An arginine on a helix, with lysines and other arginines around it, gives this site its character: a strongly basic surface that invites acidic partners. It belongs to an addiction module toxin of the RelE/StbE family from Lancefieldella rimae. The binder is an antibody Fv, a heavy and a light variable domain.

Target: MTYEIRFTKTARRQIHEITFYLKKLGPAAANRFLENLRNQIKLLESGVIDYGKSHIKELAAVDIHSCLAGKYVLLYRVLDGTIVILSVFHGSQDYAKLFRESPCGV
Starting binder, heavy then light chain: VH: EVKLQESGGGLVQPGGSMKLSCVASGFDADFSALSWVRQSPEKGLEWVAEIDFNVSSSATHYAESVKGKFIISRDDSKSRLYLQMNSLRAEDTGIYYCVLDNFDSYGLDYWGQGTSVTVSS VL: DIQLTQSPAFMAASPGEKVTITCSVSSSSSSSNLHWYQQKSETSPKPWIYGASNLISGVPVRFSGSGSGTSYSLTISSMEAEDAATYYCQQDSEFTSTFGGGTKLEIK

Backbone model:
């Protein structure tokens, strides 16, 4: 089964911010992030890989799934043939807290 | 500096098709979202469609009223945004704006001047 | 989806009058997602207030925005002739964006 992928405005702004920051360090870093993101989105679309709920209890309790795109964590929800990308954070961030404080966490 | 210029509007018969374009410059295309917003006397402003940087074929979003009818696309090599409008009806009449959503705010930051579309028999 | 209802649809105000325009949102949302635009005749809309209460650079200080949840307002403390315009509220959602029907404000 394949999934339609949708991005929240929060997730899109986070991807823009990450890419903008990485481009200041060099185009190779930004390109690597976008490649990793694109590849992971393709895997989610295909439905071949079944990622489980987040390993963080607070996120799992509200049905949030997670997967990695390189060093970055994608937080998403699975709805009826659709995967909604809610947020993107660096894996070293306290993303459970940041997610609760974001517009998507309301 | 950001510059947005729409073109391709005009008169079209009901049931017809039309393709709008927007030349967009003065920003980094890899880091922005581009949208079409239309305006009519009856409905005022109406967001139509949005396309983000090229992450997947699903990086497009549509208002329910145009889903399946309109197709948004972009040509990153030429900094152009397109809106293919099919099966046009009188309710699609309006001024269509090209709009840049820059990540330094949460609103629609920059608007073009608009191109007029009239669907009339 | 989310619907925005602006009130009033039309109004006129004398110079110096206080003006309040409201925007009701069909379901509660973050104030960071509520924005206002000013549009004058024959021009495209201009960003005016973002995040419910933050004035865009260059907007006169007589303008203010407030509200939360489902109820938001734009206020002009003292009406001036140049303030005659149509004002739109906009709510950004996670997937879509929605505008209010507009409030046409005239000087009189």

That arginine is Arg12. Residues marked H: or L: belong to the binder's heavy or light chain; unmarked residues belong to the target. Numbers simply count along each chain. At the start, H:Glu50 and H:Asp52 form salt bridges with Arg12, L:Asp92 pairs with Arg13, and L:Phe95 lies against Arg6, Thr8 and Val84.

Every structure and every outcome here is calculated; none comes from the bench. Whether any of these designs really binds is unknown. Each round changes the parent sequence, meaning the best design so far, and a change is kept only if predicted binding improves.

## Round 1: L:Thr96 to Lys

What does the change L:Thr96 to Lys, in CDR-L3, do to binding to the target?

Result: Predicted binding is essentially unaltered, so the parent sequence stays. L:Thr96 only grazes Lys9, and the new lysine finds no steady partner. With so little contact before or after, a small effect is unsurprising.

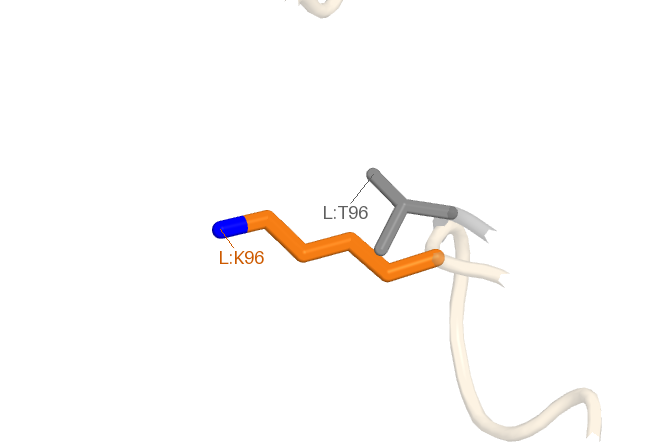
L:Thr96 to Lys, with the old side chain gray and the new one orange; no target residue (blue) is close enough to be drawn. Each close-up shows one of several predicted models, with close polar atoms joined by dashes; the discussion ignores those that don't recur across predictions.

## Round 2: H:Ser58 to Trp

After H:Ser58 to Trp, in CDR-H2, does the binder hold the target more or less avidly?

Result: Apparently neither; predicted binding looks about the same, and the change is dropped. Neither side chain has a steady target contact. The pose shifts, H:Phe53 now packs against Phe7 and Arg12, and the side chain of L:Glu94 hydrogen-bonds to the backbone of Lys9. These gains bring no clear predicted benefit, and the contacts don't say why.

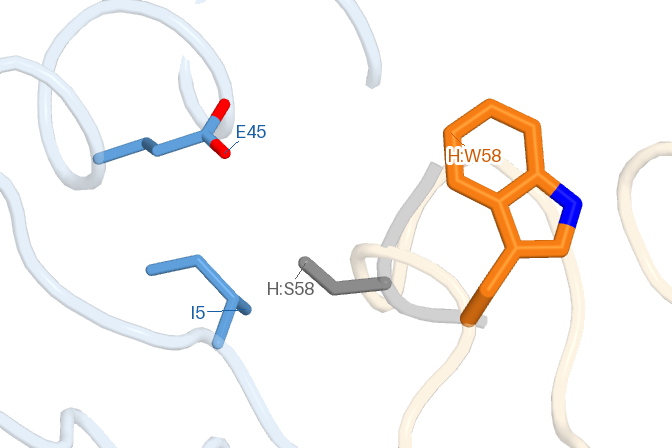
H:Ser58 to Trp, drawn with target residues Ile5 and Glu45.

## Round 3: H:Ala33 to Asn

Does H:Ala33 to Asn, in CDR-H1, compromise recognition of the target?

Result: No, recognition is predicted to be unaffected, and the parent sequence stands. Alanine has no steady contact here, while asparagine packs against Arg12. The pose shifts too, bringing H:Phe53 onto Phe7 and giving L:Glu94 hydrogen bonds to the backbone of Lys9 and Thr10. Asparagine is polar but uncharged, which probably lets it sit beside an arginine without penalty.

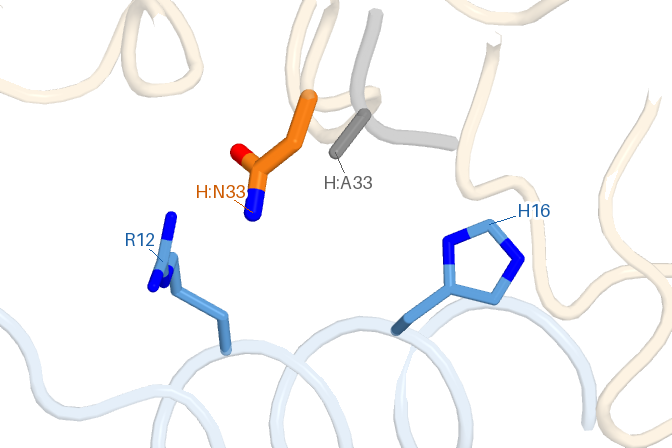
H:Ala33 to Asn, drawn with target residues Arg12 and His16.

## Round 4: H:Asn102 to Pro

Does the H:Asn102 to Pro variant, changed in CDR-H3, bind the target less well than the parent sequence?

Result: No, it is predicted to bind far better, and proline joins the parent sequence. Yet the contacts change little: asparagine has no steady partner, proline just brushes His16, and nearby H:Tyr106 now packs against Phe20. That is too little to explain so large a predicted gain.

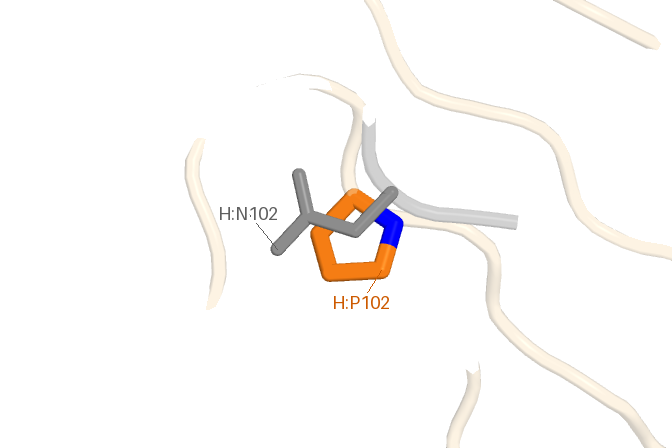
H:Asn102 to Pro, with the old binder laid onto the new pose; no target residue is close enough to be drawn.

## Round 5: L:Phe95 to Tyr

Should we expect L:Phe95 to Tyr, in CDR-L3, to boost binding?

Result: No, expect a steep decline; the change is rejected. In the parent sequence, phenylalanine packs against Arg6, Phe7, Thr8 and Val84. In the shifted pose, tyrosine lies against Leu79 and Thr82 instead, and L:Glu94 loses its packing on Thr8 and its backbone pairing with Lys9. The added hydroxyl probably makes the ring too polar for this pocket.

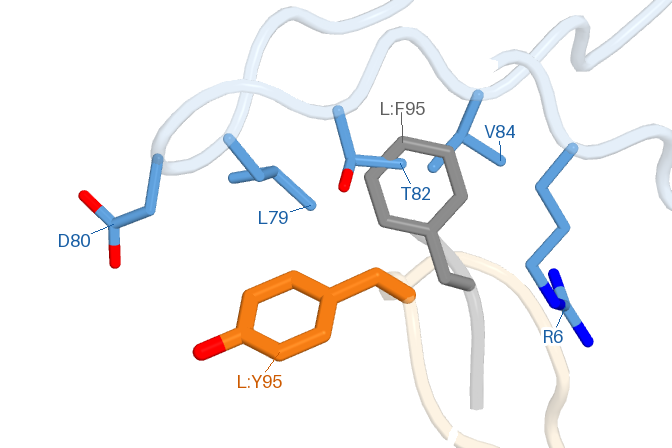
L:Phe95 to Tyr, with the old binder laid onto the new pose, drawn with target residues Arg6, Leu79, Asp80, Thr82 and Val84.

## Round 6: H:Val55 to Phe

Does H:Val55 to Phe, in CDR-H2, give better affinity for the target than the parent sequence has?

Result: No, the predicted affinity is about equal, and valine stays. Valine packs on Arg38, Ile41 and Lys42; phenylalanine keeps the first two, trades Lys42 for Phe7, and the light chain loses packing on Arg13 and Phe7. The larger nonpolar side chain seems to fit, but its gains and losses may cancel.

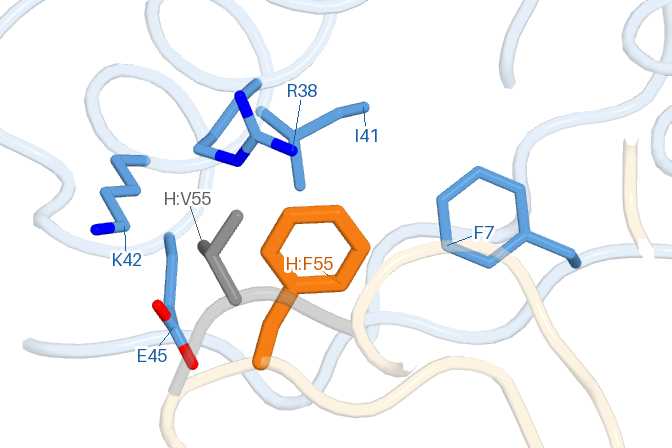
H:Val55 to Phe, drawn with target residues Phe7, Arg38, Ile41, Lys42 and Glu45.

## Round 7: L:Asn33 to Leu

How does L:Asn33 to Leu, in CDR-L1, affect binding to the target?

Result: Binding is predicted to improve, and leucine enters the parent sequence. Asparagine only skims Thr10, Arg13 and Pro103, whereas leucine packs firmly on Pro103. A nonpolar side chain likely suits that proline better than a polar amide.

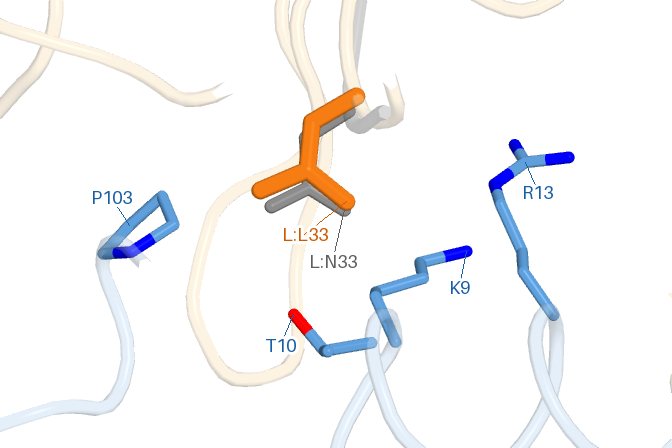
L:Asn33 to Leu, drawn with target residues Lys9, Thr10, Arg13 and Pro103.

## Round 8: four changes across both chains

After H:Asp52 to Gln, H:Asn54 to Tyr, L:Ile56 to Ala and L:Glu94 to Tyr together, does the binder hold the target more or less avidly?

Result: Far less avidly, by prediction, so all four are dropped. H:Gln52 hydrogen-bonds to the backbone of Phe7 but gives up the salt bridge with Arg12, and H:Glu50 loses its own bridge to Arg12. H:Tyr54 gains contacts with Ile5, Phe7 and Arg12; L:Tyr94 keeps its backbone pairing with Lys9 and adds packing on Leu86 and Cys104. Position L:56 touches nothing either way. Lost negative charge beside Arg12 is a plausible cause, but the four changes can't be separated.

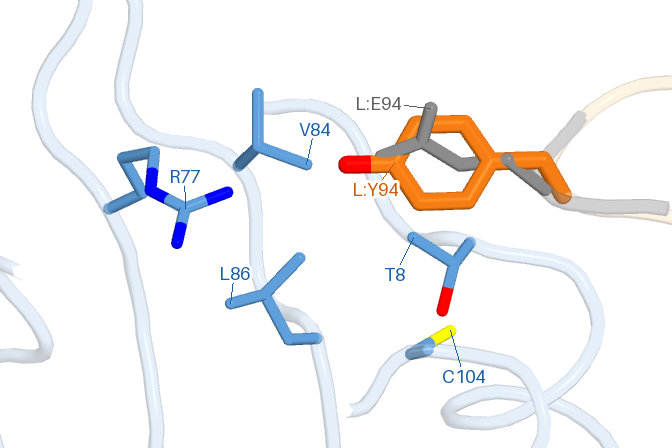
L:Glu94 to Tyr, one of the four changes, drawn with target residues Thr8, Arg77, Val84, Leu86 and Cys104.

## Round 9: four changes, mostly in the heavy chain

Do H:Ser56 to Asp, H:Phe103 to Leu, H:Asp104 to Gly and L:Ser97 to Trp together compromise recognition of the target?

Result: Yes, recognition is predicted to be badly compromised, and the parent sequence is unchanged. H:Ser56 loses its hydrogen bond to Glu45. H:Leu103 keeps Leu34 but not Thr19, and H:Gly104 loses the salt bridge with Lys23. L:Trp97 finds no steady contact. The missing charge opposite Lys23 may contribute, though no single change can be blamed.

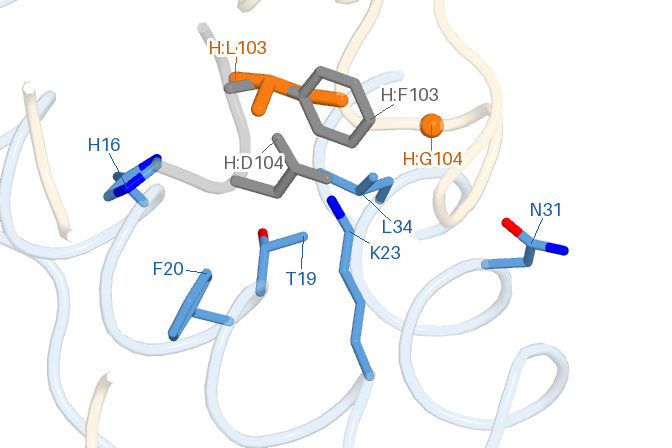
H:Phe103 to Leu and H:Asp104 to Gly, drawn with target residues His16, Thr19, Phe20, Lys23, Asn31 and Leu34.

## Round 10: H:Phe31 to Ser

Does the H:Phe31 to Ser variant, changed in CDR-H1, bind the target less well than the parent sequence?

Result: Yes, much less well, by prediction, so phenylalanine stays. Its ring packs on Leu34, Leu37 and Arg38, while its backbone hydrogen-bonds to His16. Serine contacts only His16. The pose shifts, and new contacts such as H:Asp28 with Lys23 don't make up for the loss. Serine is probably too small and polar to cover the leucines.

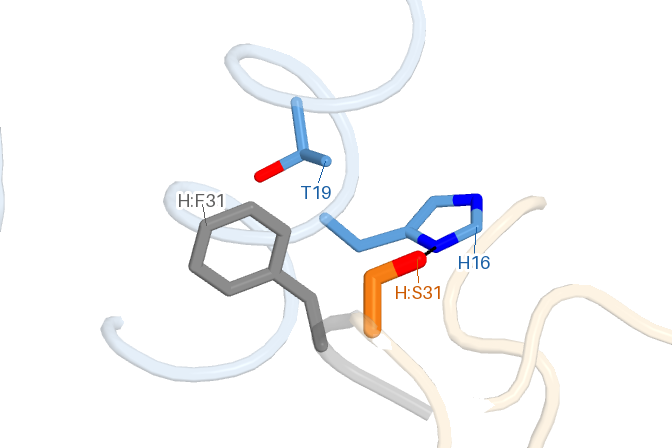
H:Phe31 to Ser, with the old binder laid onto the new pose, drawn with target residues His16 and Thr19.

## Round 11: four changes, three in the heavy chain

Should we expect H:Asn54 to Gln, H:Phe103 to Leu, H:Asp109 to Thr and L:Glu94 to Gln together to boost binding?

Result: Yes, a boost is predicted, and all four enter the parent sequence. Positions H:54 and H:109 have no steady contact before or after. H:Leu103 keeps the packing on Thr19 and Leu34. L:Gln94 keeps its backbone pairing with Lys9 and adds side-chain hydrogen bonds to Thr10 and to the backbone of Lys9 and Thr10. The uncharged amide may suit this polar spot, but the credit belongs to the set.

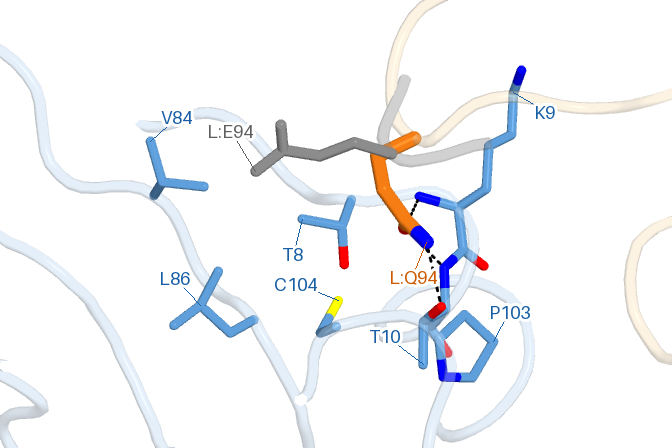
L:Glu94 to Gln, one of the four changes, drawn with target residues Thr8, Lys9, Thr10, Val84, Leu86, Pro103 and Cys104.

## Round 12: H:Ala33 to Lys

Does H:Ala33 to Lys, in CDR-H1, give better affinity for the target than the parent sequence has?

Result: No, far poorer affinity is predicted, and alanine stays. Alanine barely meets Arg12; lysine packs against it and brings a positive charge close to both Arg12 and Lys9. H:Asp52 also loses its contacts with Phe7. Repulsion between like charges is the likely reason, and it fits the neutral result with uncharged asparagine here.

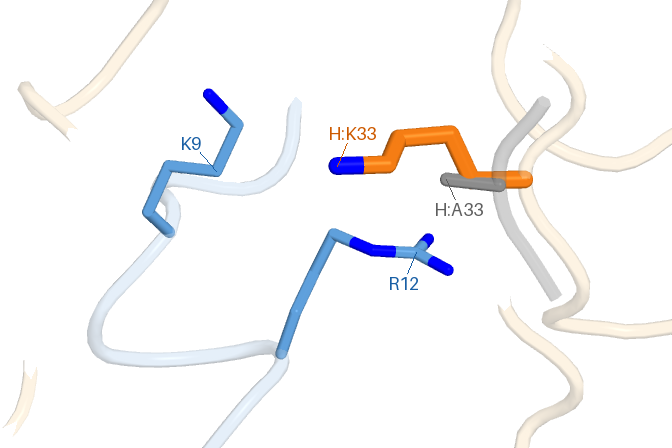
H:Ala33 to Lys, drawn with target residues Lys9 and Arg12.

## Round 13: four heavy-chain changes

How do H:Asp30 to Pro, H:Phe53 to Trp, H:Ser57 to Leu and H:Pro102 to Leu together affect binding to the target?

Result: Binding is predicted to suffer badly, and none is kept. H:Asp30 loses its salt bridge with Arg38. H:Phe53 packs on Phe7, Arg12 and His16, but tryptophan holds none of them. H:Leu57 loses the packing on Glu4 and the hydrogen bond to the backbone of Ile5. H:Leu102 keeps its backbone hydrogen bond to His16. Losing the acid opposite Arg38 may matter, but the blame is shared.

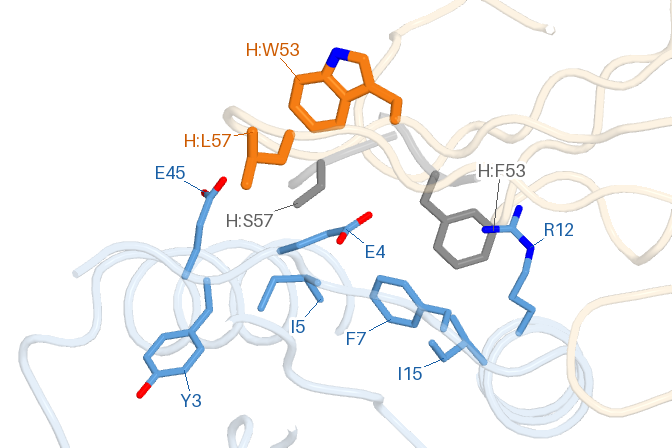
H:Ser57 to Leu and H:Phe53 to Trp, two of the four changes, drawn with target residues Tyr3, Glu4, Ile5, Phe7, Arg12, Ile15 and Glu45.

## Round 14: H:Phe31 to Pro

After H:Phe31 to Pro, in CDR-H1, does the binder hold the target more or less avidly?

Result: Far less avidly, by prediction, and phenylalanine stays again. Proline keeps the backbone hydrogen bond to His16 and packs on that residue, but the contacts with Leu34, Leu37 and Arg38 vanish. The pose shifts, and H:Asp30 loses its salt bridge with Arg38. As with serine, the likely problem is the loss of a large aromatic side chain over the leucines.

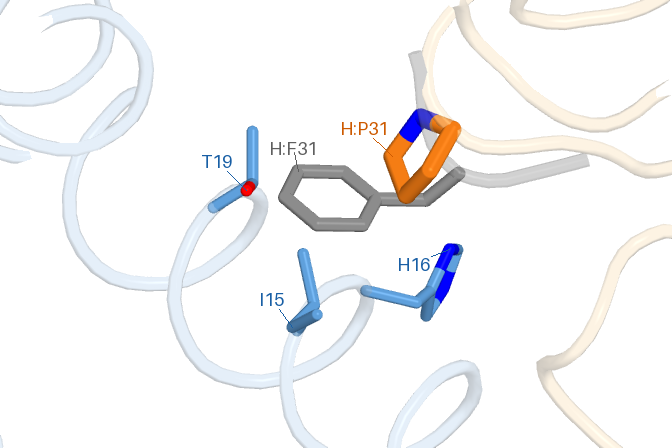
H:Phe31 to Pro, with the old binder laid onto the new pose, drawn with target residues Ile15, His16 and Thr19.

## Round 15: four changes across both chains

Do H:Asp52 to Glu, H:Ser57 to Gly, H:Tyr106 to Phe and L:Phe95 to Tyr together compromise recognition of the target?

Result: Yes, badly, by prediction, and the parent sequence stands. H:Glu52 keeps its hydrogen bond to the backbone of Phe7 but loses the salt bridge with Arg12. H:Gly57 loses its contacts with Glu4 and Ile5, while H:Phe106 still packs on Glu17 and Phe20. L:Tyr95 only grazes its old neighbors. The extra polarity of that tyrosine is a fair suspect, since the same change fails alone in an earlier background, but this set doesn't isolate it.

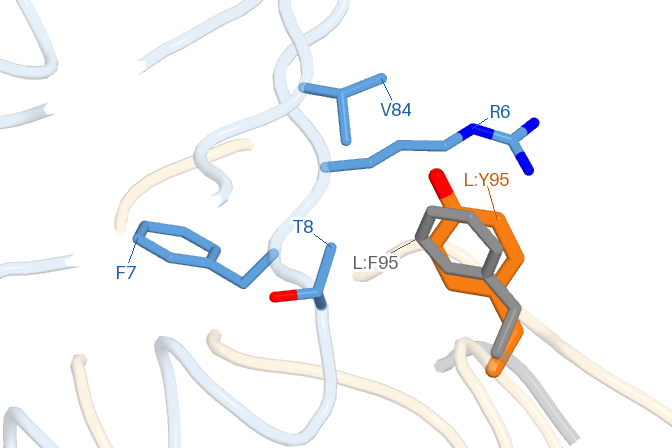
L:Phe95 to Tyr, one of the four changes, drawn with target residues Arg6, Phe7, Thr8 and Val84.

## What this target wants from a binder

The best design carries H:Asn102 to Pro, L:Asn33 to Leu, H:Asn54 to Gln, H:Phe103 to Leu, H:Asp109 to Thr and L:Glu94 to Gln. It is predicted to bind far better than the starting binder.

Final binder, heavy then light chain: VH: EVKLQESGGGLVQPGGSMKLSCVASGFDADFSALSWVRQSPEKGLEWVAEIDFQVSSSATHYAESVKGKFIISRDDSKSRLYLQMNSLRAEDTGIYYCVLDPLDSYGLTYWGQGTSVTVSS VL: DIQLTQSPAFMAASPGEKVTITCSVSSSSSSSLLHWYQQKSETSPKPWIYGASNLISGVPVRFSGSGSGTSYSLTISSMEAEDAATYYCQQDSQFTSTFGGGTKLEIK

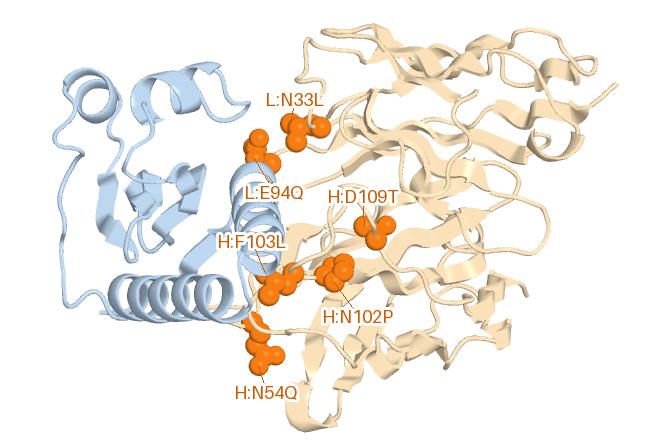
The whole final complex, target pale blue and binder pale orange, with the side chains that differ from the start as orange spheres.

The predictions favor acids facing the basic helices: H:Glu50 and H:Asp52 near Arg12, H:Asp30 near Arg38, H:Asp104 near Lys23. Changes at the last three appear only in failing sets, and H:Glu50 is never changed, so this lesson rests largely on contacts. Avoid a positive charge at H:33; asparagine is tolerated there, lysine is not. Lysine at L:96 does no harm, but it touches nothing steadily.

Two positions call for phenylalanine. At H:31 it covers Leu34 and Leu37, and both serine and proline fail. At L:95 it sits near Thr8 and Val84, and even tyrosine fails. A nonpolar side chain at L:33 suits Pro103, and H:55 accepts valine or phenylalanine.

Other lessons are looser. Proline at H:102 brings a large predicted gain that the contacts don't explain. Glutamine at L:94 looks well placed, but it arrives with three other changes. Leucine at H:103 appears in one failing set and one successful one, so it is acceptable in the right company.